Minibinder designs against a Leucobacter DUF222 domain-containing protein

Target sequence: MSSKTSQAMGSARSARRVFDAQSPYVLALGVLMSRLETTEQKLRVLEAERAVILSEAYQLAVAEGDGLGTDTPSGKNGELAYRAVRAEVATVLGVGERAVDRQLSQAELLHRAYPMVSQTLADAHISYRHAEVILDAGNVIGSGDDASTVARRIGYEQAVLLSP

Starting binder, 85 residues: MRDLDRLFLDFFSRARFSEEELEEIFEAIFKANYRIADEEFREAMRMAKNDEEREAAFMRFRRRMERFLEWLEEVMRRLMRRRRR

Backbone model:
């Protein structure tokens, strides 16, 4: 570092910062925060897309089943298909099969039983962790498709997504 | 947030949930909000470097829960009024 460079930088910066409420530092910080916000939104959208893909993968296993399990890959062929899906997902994501079990179950539940949460995540208004918490707390209501349970879940979704 | 509160109240008025169903729904609402606030608080405490940052984390948690509880109380009060009519 030459003394000329250090002196020139110090002098210009001092003069500007003392008299300018819009200092180079403040402006640069604003730009970085805008970039960070945009990046965070993209991450949330990608989390929603991953959940869609996982839900579709789960449905492939359900389609191989005997149809006797409610929204599950029942029967010998359904169980074999599920294990194959789980193994392939584990390889792609680089995680253990127990984590894949959880992610597949959450993705299926999110898209079948919690469409408002799913849309809110896709719109980047909440994080995937926030969506997970909402789903877990909703367990007391249940995941069934009967009219009464669906109505209670809709009421829950509206309230929890609107609360401060 | 008035318009959003109104949509919520309209839905719950039309749905005519039993008292047991309302308790179930509001329990879930509280659990979700508490867990989100608690996770935020725990992460802030883990990252805190001094007592000032720890106090700030606690004050943010307390303020968030106070806002939520105030909102919940108001919504419940308005809903109970609508159900009597």
């Amino acid at each position: 570092m030459s003394s000329k460079t250090s002196q020139a930088m110090g002098s210009a910066r001092s003069a500007r910062r003392v008299f300018d409420a819009q200092s180079p530092y403040v402006l640069a910080l604003g730009v970085l925060m805008s970039r960070l916000e945009t990046t965070e939104q993209k991450l949330r959208v990608l989390e929603a897309e991953r959940a869609v893909i996982l839900s579709e993968a789960y449905q492939l296993a359900v389609a191989e089943g005997d149809g006797l399990g409610t929204d599950t890959p029942s029967g010998k062929n359904g169980e074999l298909a599920y294990r194959a899906v789980r193994a392939e997902v584990a390889t792609v994501l680089g995680v253990g099969e127990r984590a894949v079990d959880r992610q597949l179950s959450q993705a299926e539940l999110l898209h079948r039983a919690y469409p408002m949460v799913s849309q809110t995540l896709a719109d980047a208004h909440i994080s995937y962790r926030h969506a997970e918490v909402i789903l877990d707390a909703g367990n007391v209501i249940g995941s069934g498709d009967d009219a009464s349970t669906v109505a209670r879940r809709i009421g829950y979704e509206q309230a929890v997504l609107l609360s401060p | 947030m008035r318009d959003l509160d109104r949509l919520f109240l309209d839905f719950f008025s039309r749905a005519r949930f039993s008292e047991e169903e309302l308790e179930e729904i509001f329990e879930a609402i509280f659990k979700a909000n508490y867990r989100i606030a608690d996770e935020e608080f725990r992460e802030a405490m883990r990252m805190a470097k001094n007592d000032e940052e720890r106090e700030a984390a606690f004050m943010r948690f307390r303020r968030r829960m106070e806002r939520f509880l105030e909102w919940l109380e108001e919504v419940m009060r308005r809903l109970m009024r609508r159900r009597r009519r």

The site on the target, a DUF222 domain-containing protein from Leucobacter, lay near its C terminus. It comprised two helical stretches, Arg129 to Ile141 and Ala151 to Leu162, and the tail residues Ser163 and Pro164. Its middle was largely nonpolar, with Arg129 and Arg152 providing positive charge at the edges. The binder had three helices and laid the second along the site, supported by the other two. Below, residues numbered up to 85 are the binder's, and higher numbers are the target's.

All structures and binding outcomes here were predicted by computation, and none was measured. Each design was made from, and compared with, the best one so far, called the reference. The starting binder was the first reference.

1. Model output for Leu7Trp with Ala32Val showed greatly impaired binding to the target. Leu7 had made no steady contact, while Ala32, on helix 2, had just grazed target Val133, Ile134, Ala137, Tyr156 and Val160. The variant could not be placed on the target with confidence. A branched valine may have been too large for so enclosed a position, although its effect could not be separated from that of the tryptophan.

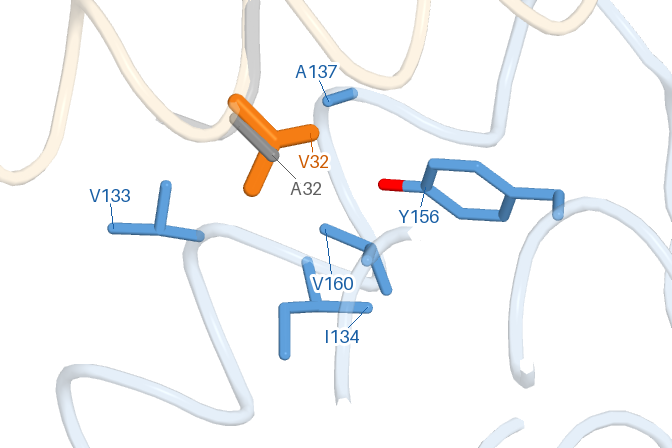
Ala32Val overlaid on the reference pose among target Val133, Ile134, Ala137, Tyr156 and Val160, with the old side chain gray, the new one orange and target residues blue. In every panel, a dashed line is a polar contact in that particular model; some don't hold up in repeat predictions, and the text doesn't count them.

2. The variant carrying Met1Val, Phe11Thr and Asn33Ser seemed, in the model, to bind far less strongly than the reference. Position 1 stayed off the interface, and Ser33 kept the hydrogen bond to target Ser163. Phe11, on helix 1, had covered target Ile154, Gly155 and Gln158, whereas threonine offered only a hydrogen bond to Gln158. Binder Glu24 also left target Val140 and Ile141, while Ala28 reached Ile141. Losing the ring's broad nonpolar surface was a plausible cause, but was not tested alone.

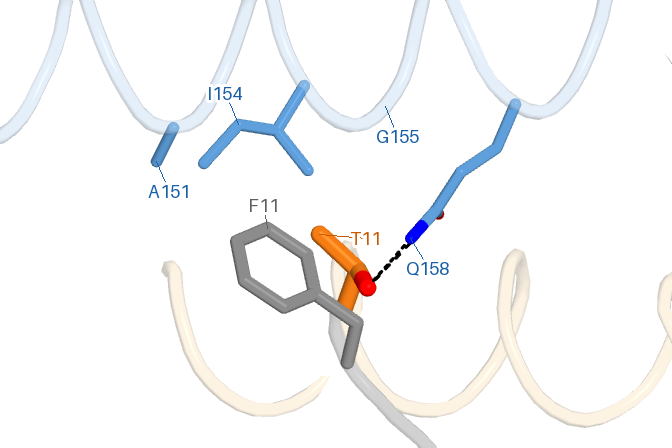
Phe11Thr beside target Ala151, Ile154, Gly155 and Gln158.

3. Following Glu21Asp and Ala28Val, predicted binding was sharply reduced. Both sat on helix 2, where Glu21 had formed a salt bridge with target Arg152 and a hydrogen bond to Ser148, and Ala28 had rested against target Tyr156. No reliable complex emerged. Aspartate preserved the charge, so crowding of the tyrosine by valine was a reasonable suspicion, though the pair left this unresolved.

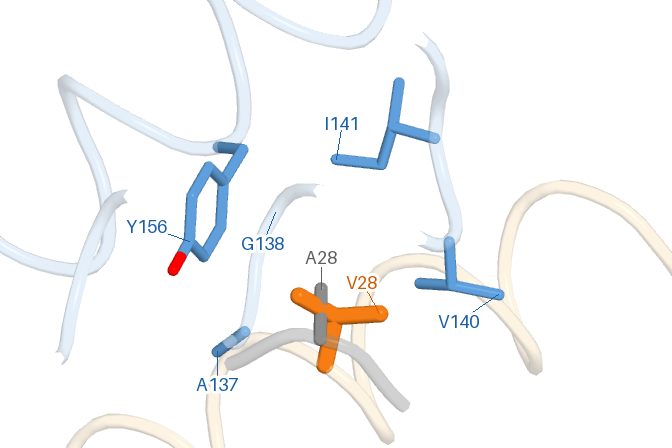
Ala28Val with target Ala137, Val140, Ile141 and Tyr156.

4. Glu21Asp with Ala32Glu appeared to impair modelled binding severely. The first edit again shortened the acid paired with target Arg152. The second put a longer, charged side chain into the nonpolar recess around target Ile134, Tyr156 and Val160. Burying a carboxylate without a partner is costly and could account for the result, but the variant's placement was too uncertain to show it.

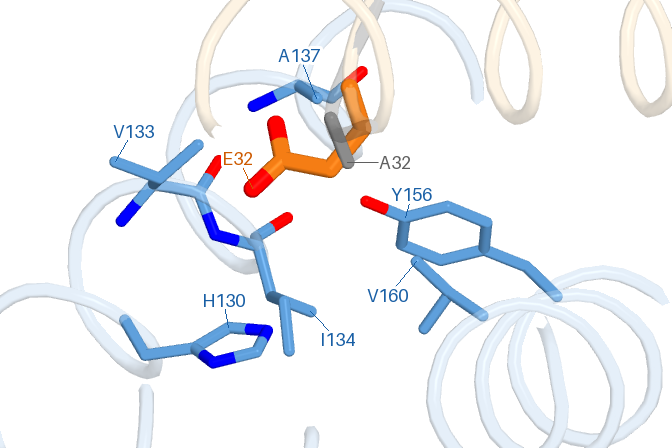
Ala32Glu overlaid on the reference pose, with target His130, Val133, Ile134, Ala137, Tyr156 and Val160.

5. The complex with the Phe11Tyr, Phe17Glu and Lys31Ile variant was predicted to hold far less tightly than the reference. Phe11 had lain over target Ile154, Gly155 and Gln158, and Lys31 had only brushed Ala137. Phe17, in the loop after helix 1, had leaned on target Ala151 and Arg152. Exchanging that ring for an acid may have removed useful packing, but without a trustworthy pose no single edit could be blamed.

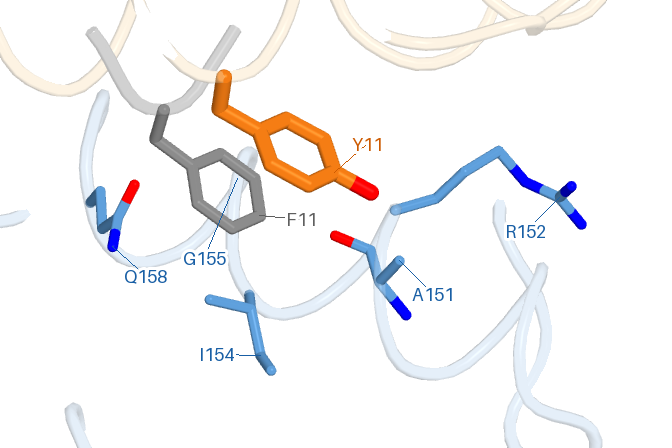
Phe11Tyr near target Ala151, Arg152, Ile154, Gly155 and Gln158.

6. For Asp3Glu with Phe68Ile, the model reported strongly impaired binding. Neither acid at position 3 made a lasting target contact. Phe68, on helix 3, had pressed against target Ser163, and isoleucine lost that contact. The shorter, branched side chain probably could not reach the target's tail, making it the likelier cause of the two.

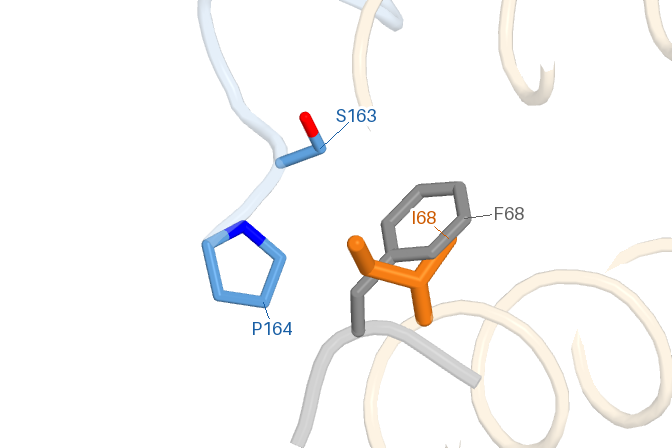
Phe68Ile beside target Ser163 and Pro164.

7. The Phe12Tyr and Phe68Met variant seemed, by prediction, to bind much less strongly than the reference. Phe12 had sat against target Gly155, and Phe68 against Ser163. The new contacts could not be read with confidence. A second setback involving Phe68 suggested that flexible methionine was also a poor substitute for its flat ring, although the edit again had company.

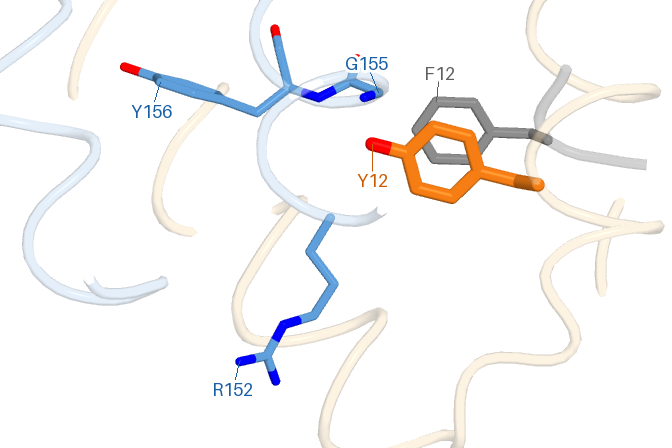
Phe12Tyr with target Arg152, Gly155 and Tyr156.

8. After Phe12Leu, Glu21His and Ile29Glu, computed binding fell steeply. The edits took an aromatic ring away from target Gly155, removed an acid from Arg152, and introduced a charge where Ile29 had met Tyr156 and Ala159. The model found no dependable arrangement for the complex. Any of these changes could have hurt, since each discarded a chemical match to the target surface.

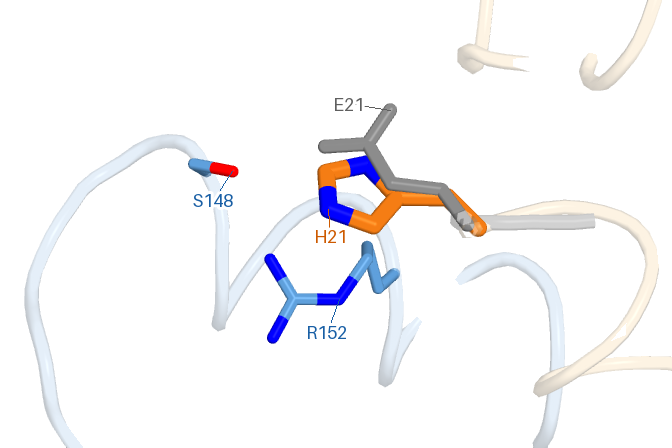
Glu21His overlaid on the reference pose, with target Ser148 and Arg152.

9. Arg35Gln with Glu39His appeared to weaken predicted binding greatly. Arg35, late in helix 2, had touched target Val133 and formed a salt bridge with Asp136, though close to the like charge of Arg129. Glutamine merely skimmed Val133 and Ala137. His39 still touched target Arg129 but lacked the glutamate's salt bridge. New contacts from Ala28 to target Ile141 and Lys31 to target Ala137 apparently did not make up for the lost charge pairing.

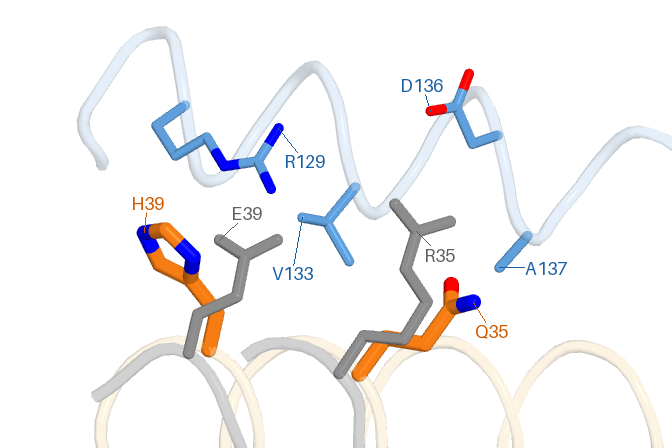
Arg35Gln and Glu39His with target Arg129, Val133, Asp136 and Ala137.

10. The complex with the Leu4Lys, Glu20Arg and Arg84Ala variant was predicted to hold more tightly than the reference. Lys4, on helix 1, lay against target Leu162 as leucine had, presumably using the hydrocarbon part of its side chain. Positions 20 and 84 had no steady target contact before or after. Binder Arg35 no longer sat close to target Arg129, which may have eased repulsion, but the contacts did not clearly explain the gain. All three edits were carried forward into the new reference.

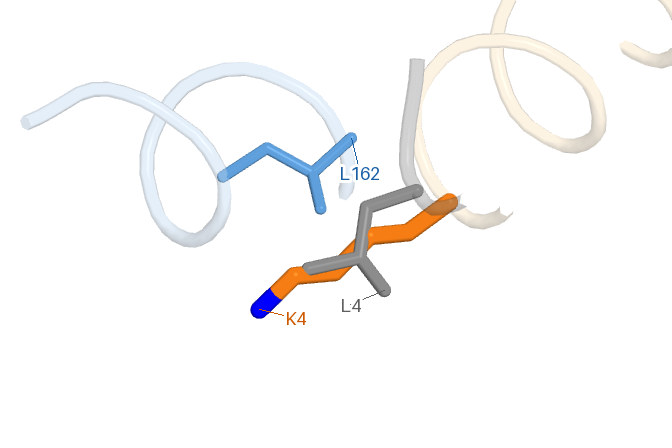
Leu4Lys beside target Leu162.

11. Model output for Asp5Leu, Phe8His and Ile36Ser indicated heavily impaired binding. Asp5 had been outside the interface, but Phe8 had covered target Gln158 and Ala159, and Ile36 had fitted against His130 and Val133. The variant had no well-defined position on the target. Polar replacements likely weakened nonpolar packing on helices 1 and 2 together, with each edit's share unknown.

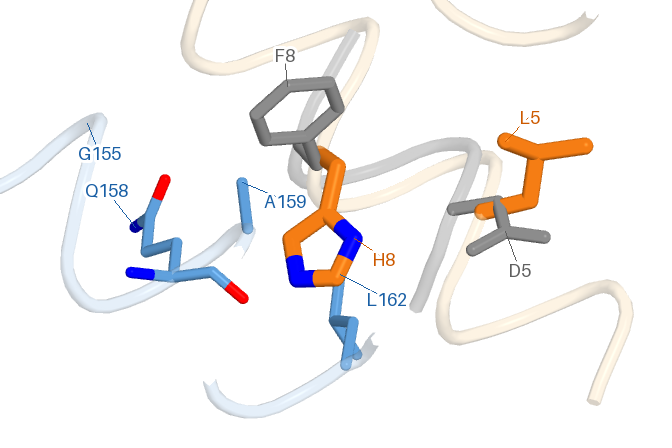
Phe8His and Asp5Leu overlaid on the reference pose, with target Gly155, Gln158, Ala159 and Leu162.

12. The variant with Phe17Tyr, Glu24Ser and Arg35Tyr seemed to bind far less strongly than the reference in the prediction. Phe17 had contacted target Ala151 and Arg152, and Arg35 had contacted Val133. Glu24 had lain along target Val140 and Ile141 while forming a salt bridge with Arg152. Serine had neither the reach nor the charge for that role, which offered one explanation. With the pose unresolved, either tyrosine could also have contributed.

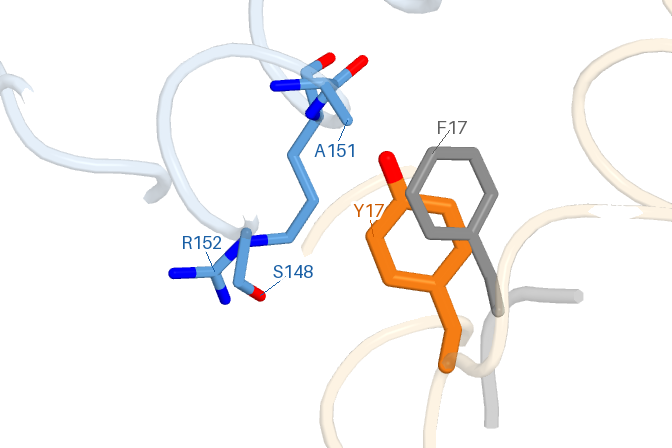
Phe17Tyr near target Ser148, Ala151 and Arg152.

13. Following Glu21Asp and Ile29Val, predicted binding was enhanced. Asp21 kept both the packing and the salt bridge with target Arg152. Val29 retained target Tyr156 and Ala159 and added Val160. Elsewhere, binder Phe26 reached target Ala159 and Trp71 reached Leu162, while Arg2 lost a hydrogen bond to the Leu162 backbone. The shorter side chains may have let the helices settle closer. Both edits entered the reference, and the tolerance of Asp21 here pointed to Ala28Val and Ala32Glu as the liabilities in designs 3 and 4.

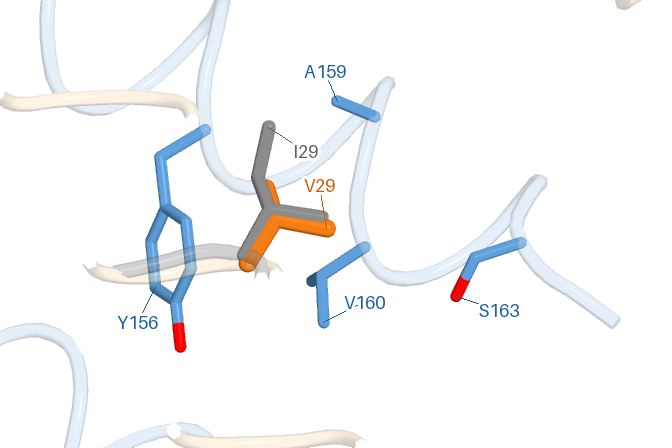
Ile29Val with target Tyr156, Ala159, Val160 and Ser163.

14. Ala28Trp with Ala32Trp appeared to impair computed binding drastically. Both alanines had faced target Tyr156, with Ala32 also ringed by Val133, Ile134, Ala137 and Val160. No convincing docked structure was obtained. Together with the earlier edits at these positions, this suggested that their light contacts reflected a close fit with little spare room, and that larger side chains held helix 2 off the target.

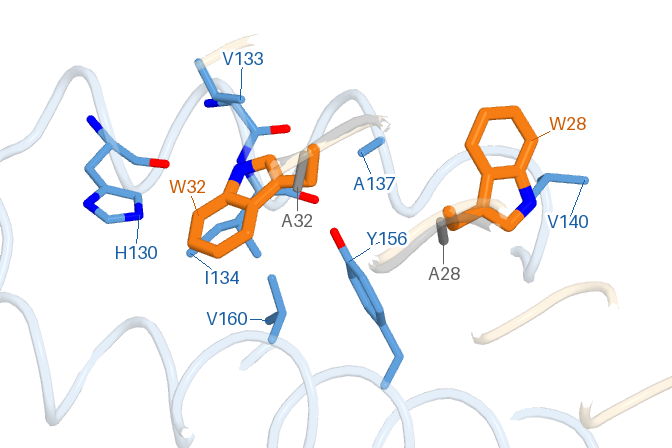
Ala28Trp and Ala32Trp overlaid on the reference pose, with target Val133, Ile134, Ala137, Val140, Tyr156 and Val160.

15. The complex with the Arg6His and Arg67Ala variant was predicted to hold about as tightly as the reference. Position 6 made no persistent contact, and position 67, on helix 3, only grazed target Pro164 as either residue. Binder Glu24 gained packing against target Arg152 without evident benefit. Neither arginine seemed important to the interface, and the edits were not kept.

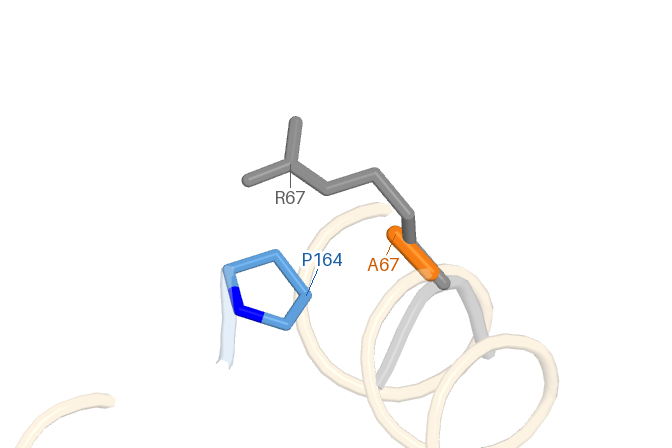
Arg67Ala beside target Pro164.

16. For Phe8Leu with Phe12Tyr, the model returned essentially unaltered binding. Leu8 maintained contact with target Gln158 and Ala159 but lost Leu162. Tyr12 stayed against target Gly155 and added a hydrogen bond to its backbone. The loss and gain may have offset each other, or both may have been minor. Tolerance of Tyr12 strengthened the case against Phe68Met in design 7. The reference was unchanged.

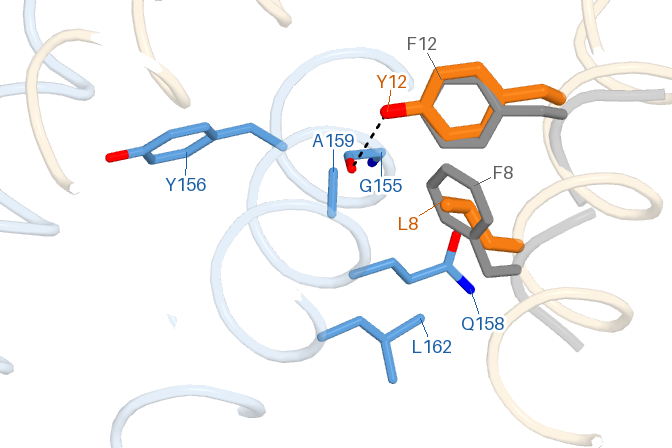
Phe8Leu and Phe12Tyr with target Gly155, Tyr156, Gln158, Ala159 and Leu162.

17. The Phe12Tyr and Asn33Gln variant seemed, as modelled, to bind about as strongly as the reference. Tyr12 again formed a hydrogen bond to the backbone of target Gly155. Gln33 kept the bond to target Ser163 and added one to the Val160 backbone. Binder Phe17 and Ala32 also gained packing against target Gly155 and Ile134, respectively. The new hydrogen bonds perhaps only repaid the cost of removing polar groups from water. These edits were not carried forward.

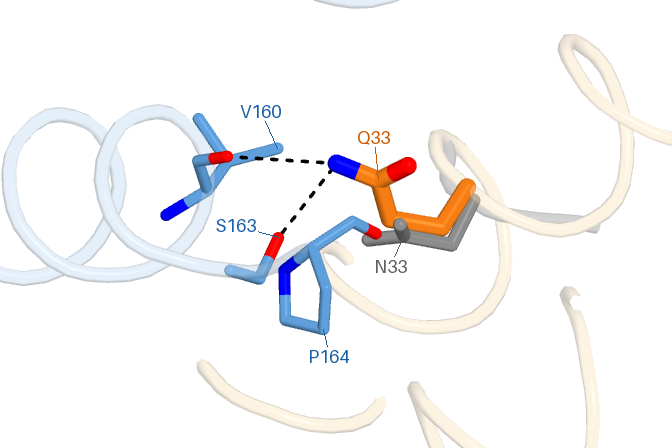
Asn33Gln with target Val160, Ser163 and Pro164.

Design 13 was the best overall, with predicted binding far better than that of the starting binder. It carried Leu4Lys, Glu20Arg, Glu21Asp, Ile29Val and Arg84Ala.

Final sequence: MRDKDRLFLDFFSRARFSERDLEEIFEAVFKANYRIADEEFREAMRMAKNDEEREAAFMRFRRRMERFLEWLEEVMRRLMRRRAR

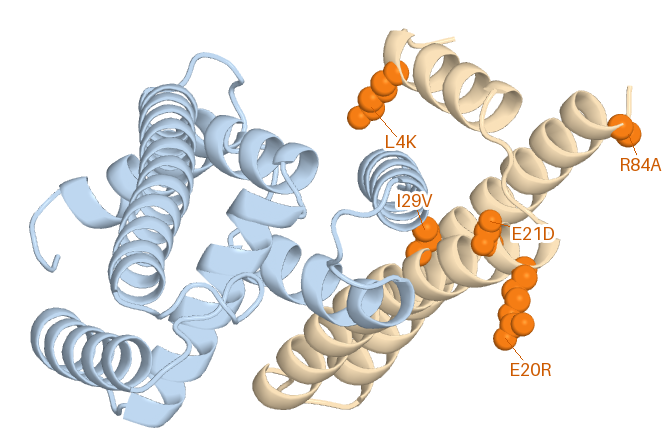
The whole final complex, with the target pale blue, the binder pale orange and side chains that differ from the start shown as orange spheres.

The predictions favored a binder with small, nonpolar side chains at the center of helix 2: alanine at 28 and 32 and valine at 29, facing the patch around target Tyr156, Ala159 and Val160. Around this center they favored larger nonpolar groups, with Phe11 and Phe12 over target Gly155, Phe17 against Ala151 and Arg152, Ile36 against His130 and Val133, and Phe68 and the unedited Trp71 on the tail. At the edges, the favored design placed acids at 21 and 24 against target Arg152 and at 39 against target Arg129, and retained Arg35 beside Val133. Lysine served at position 4, and there was latitude for leucine at 8, tyrosine at 12 and glutamine at 33, although extra hydrogen bonds brought no predicted gain.

Because edits always came in groups, these preferences remained inferences. On that footing, the predictions argued against bulk at 28 or 32, buried charge at 29 or 32, polar replacements for the nonpolar contacts, loss of the ring at 68, and removal of the acids facing the target's arginines.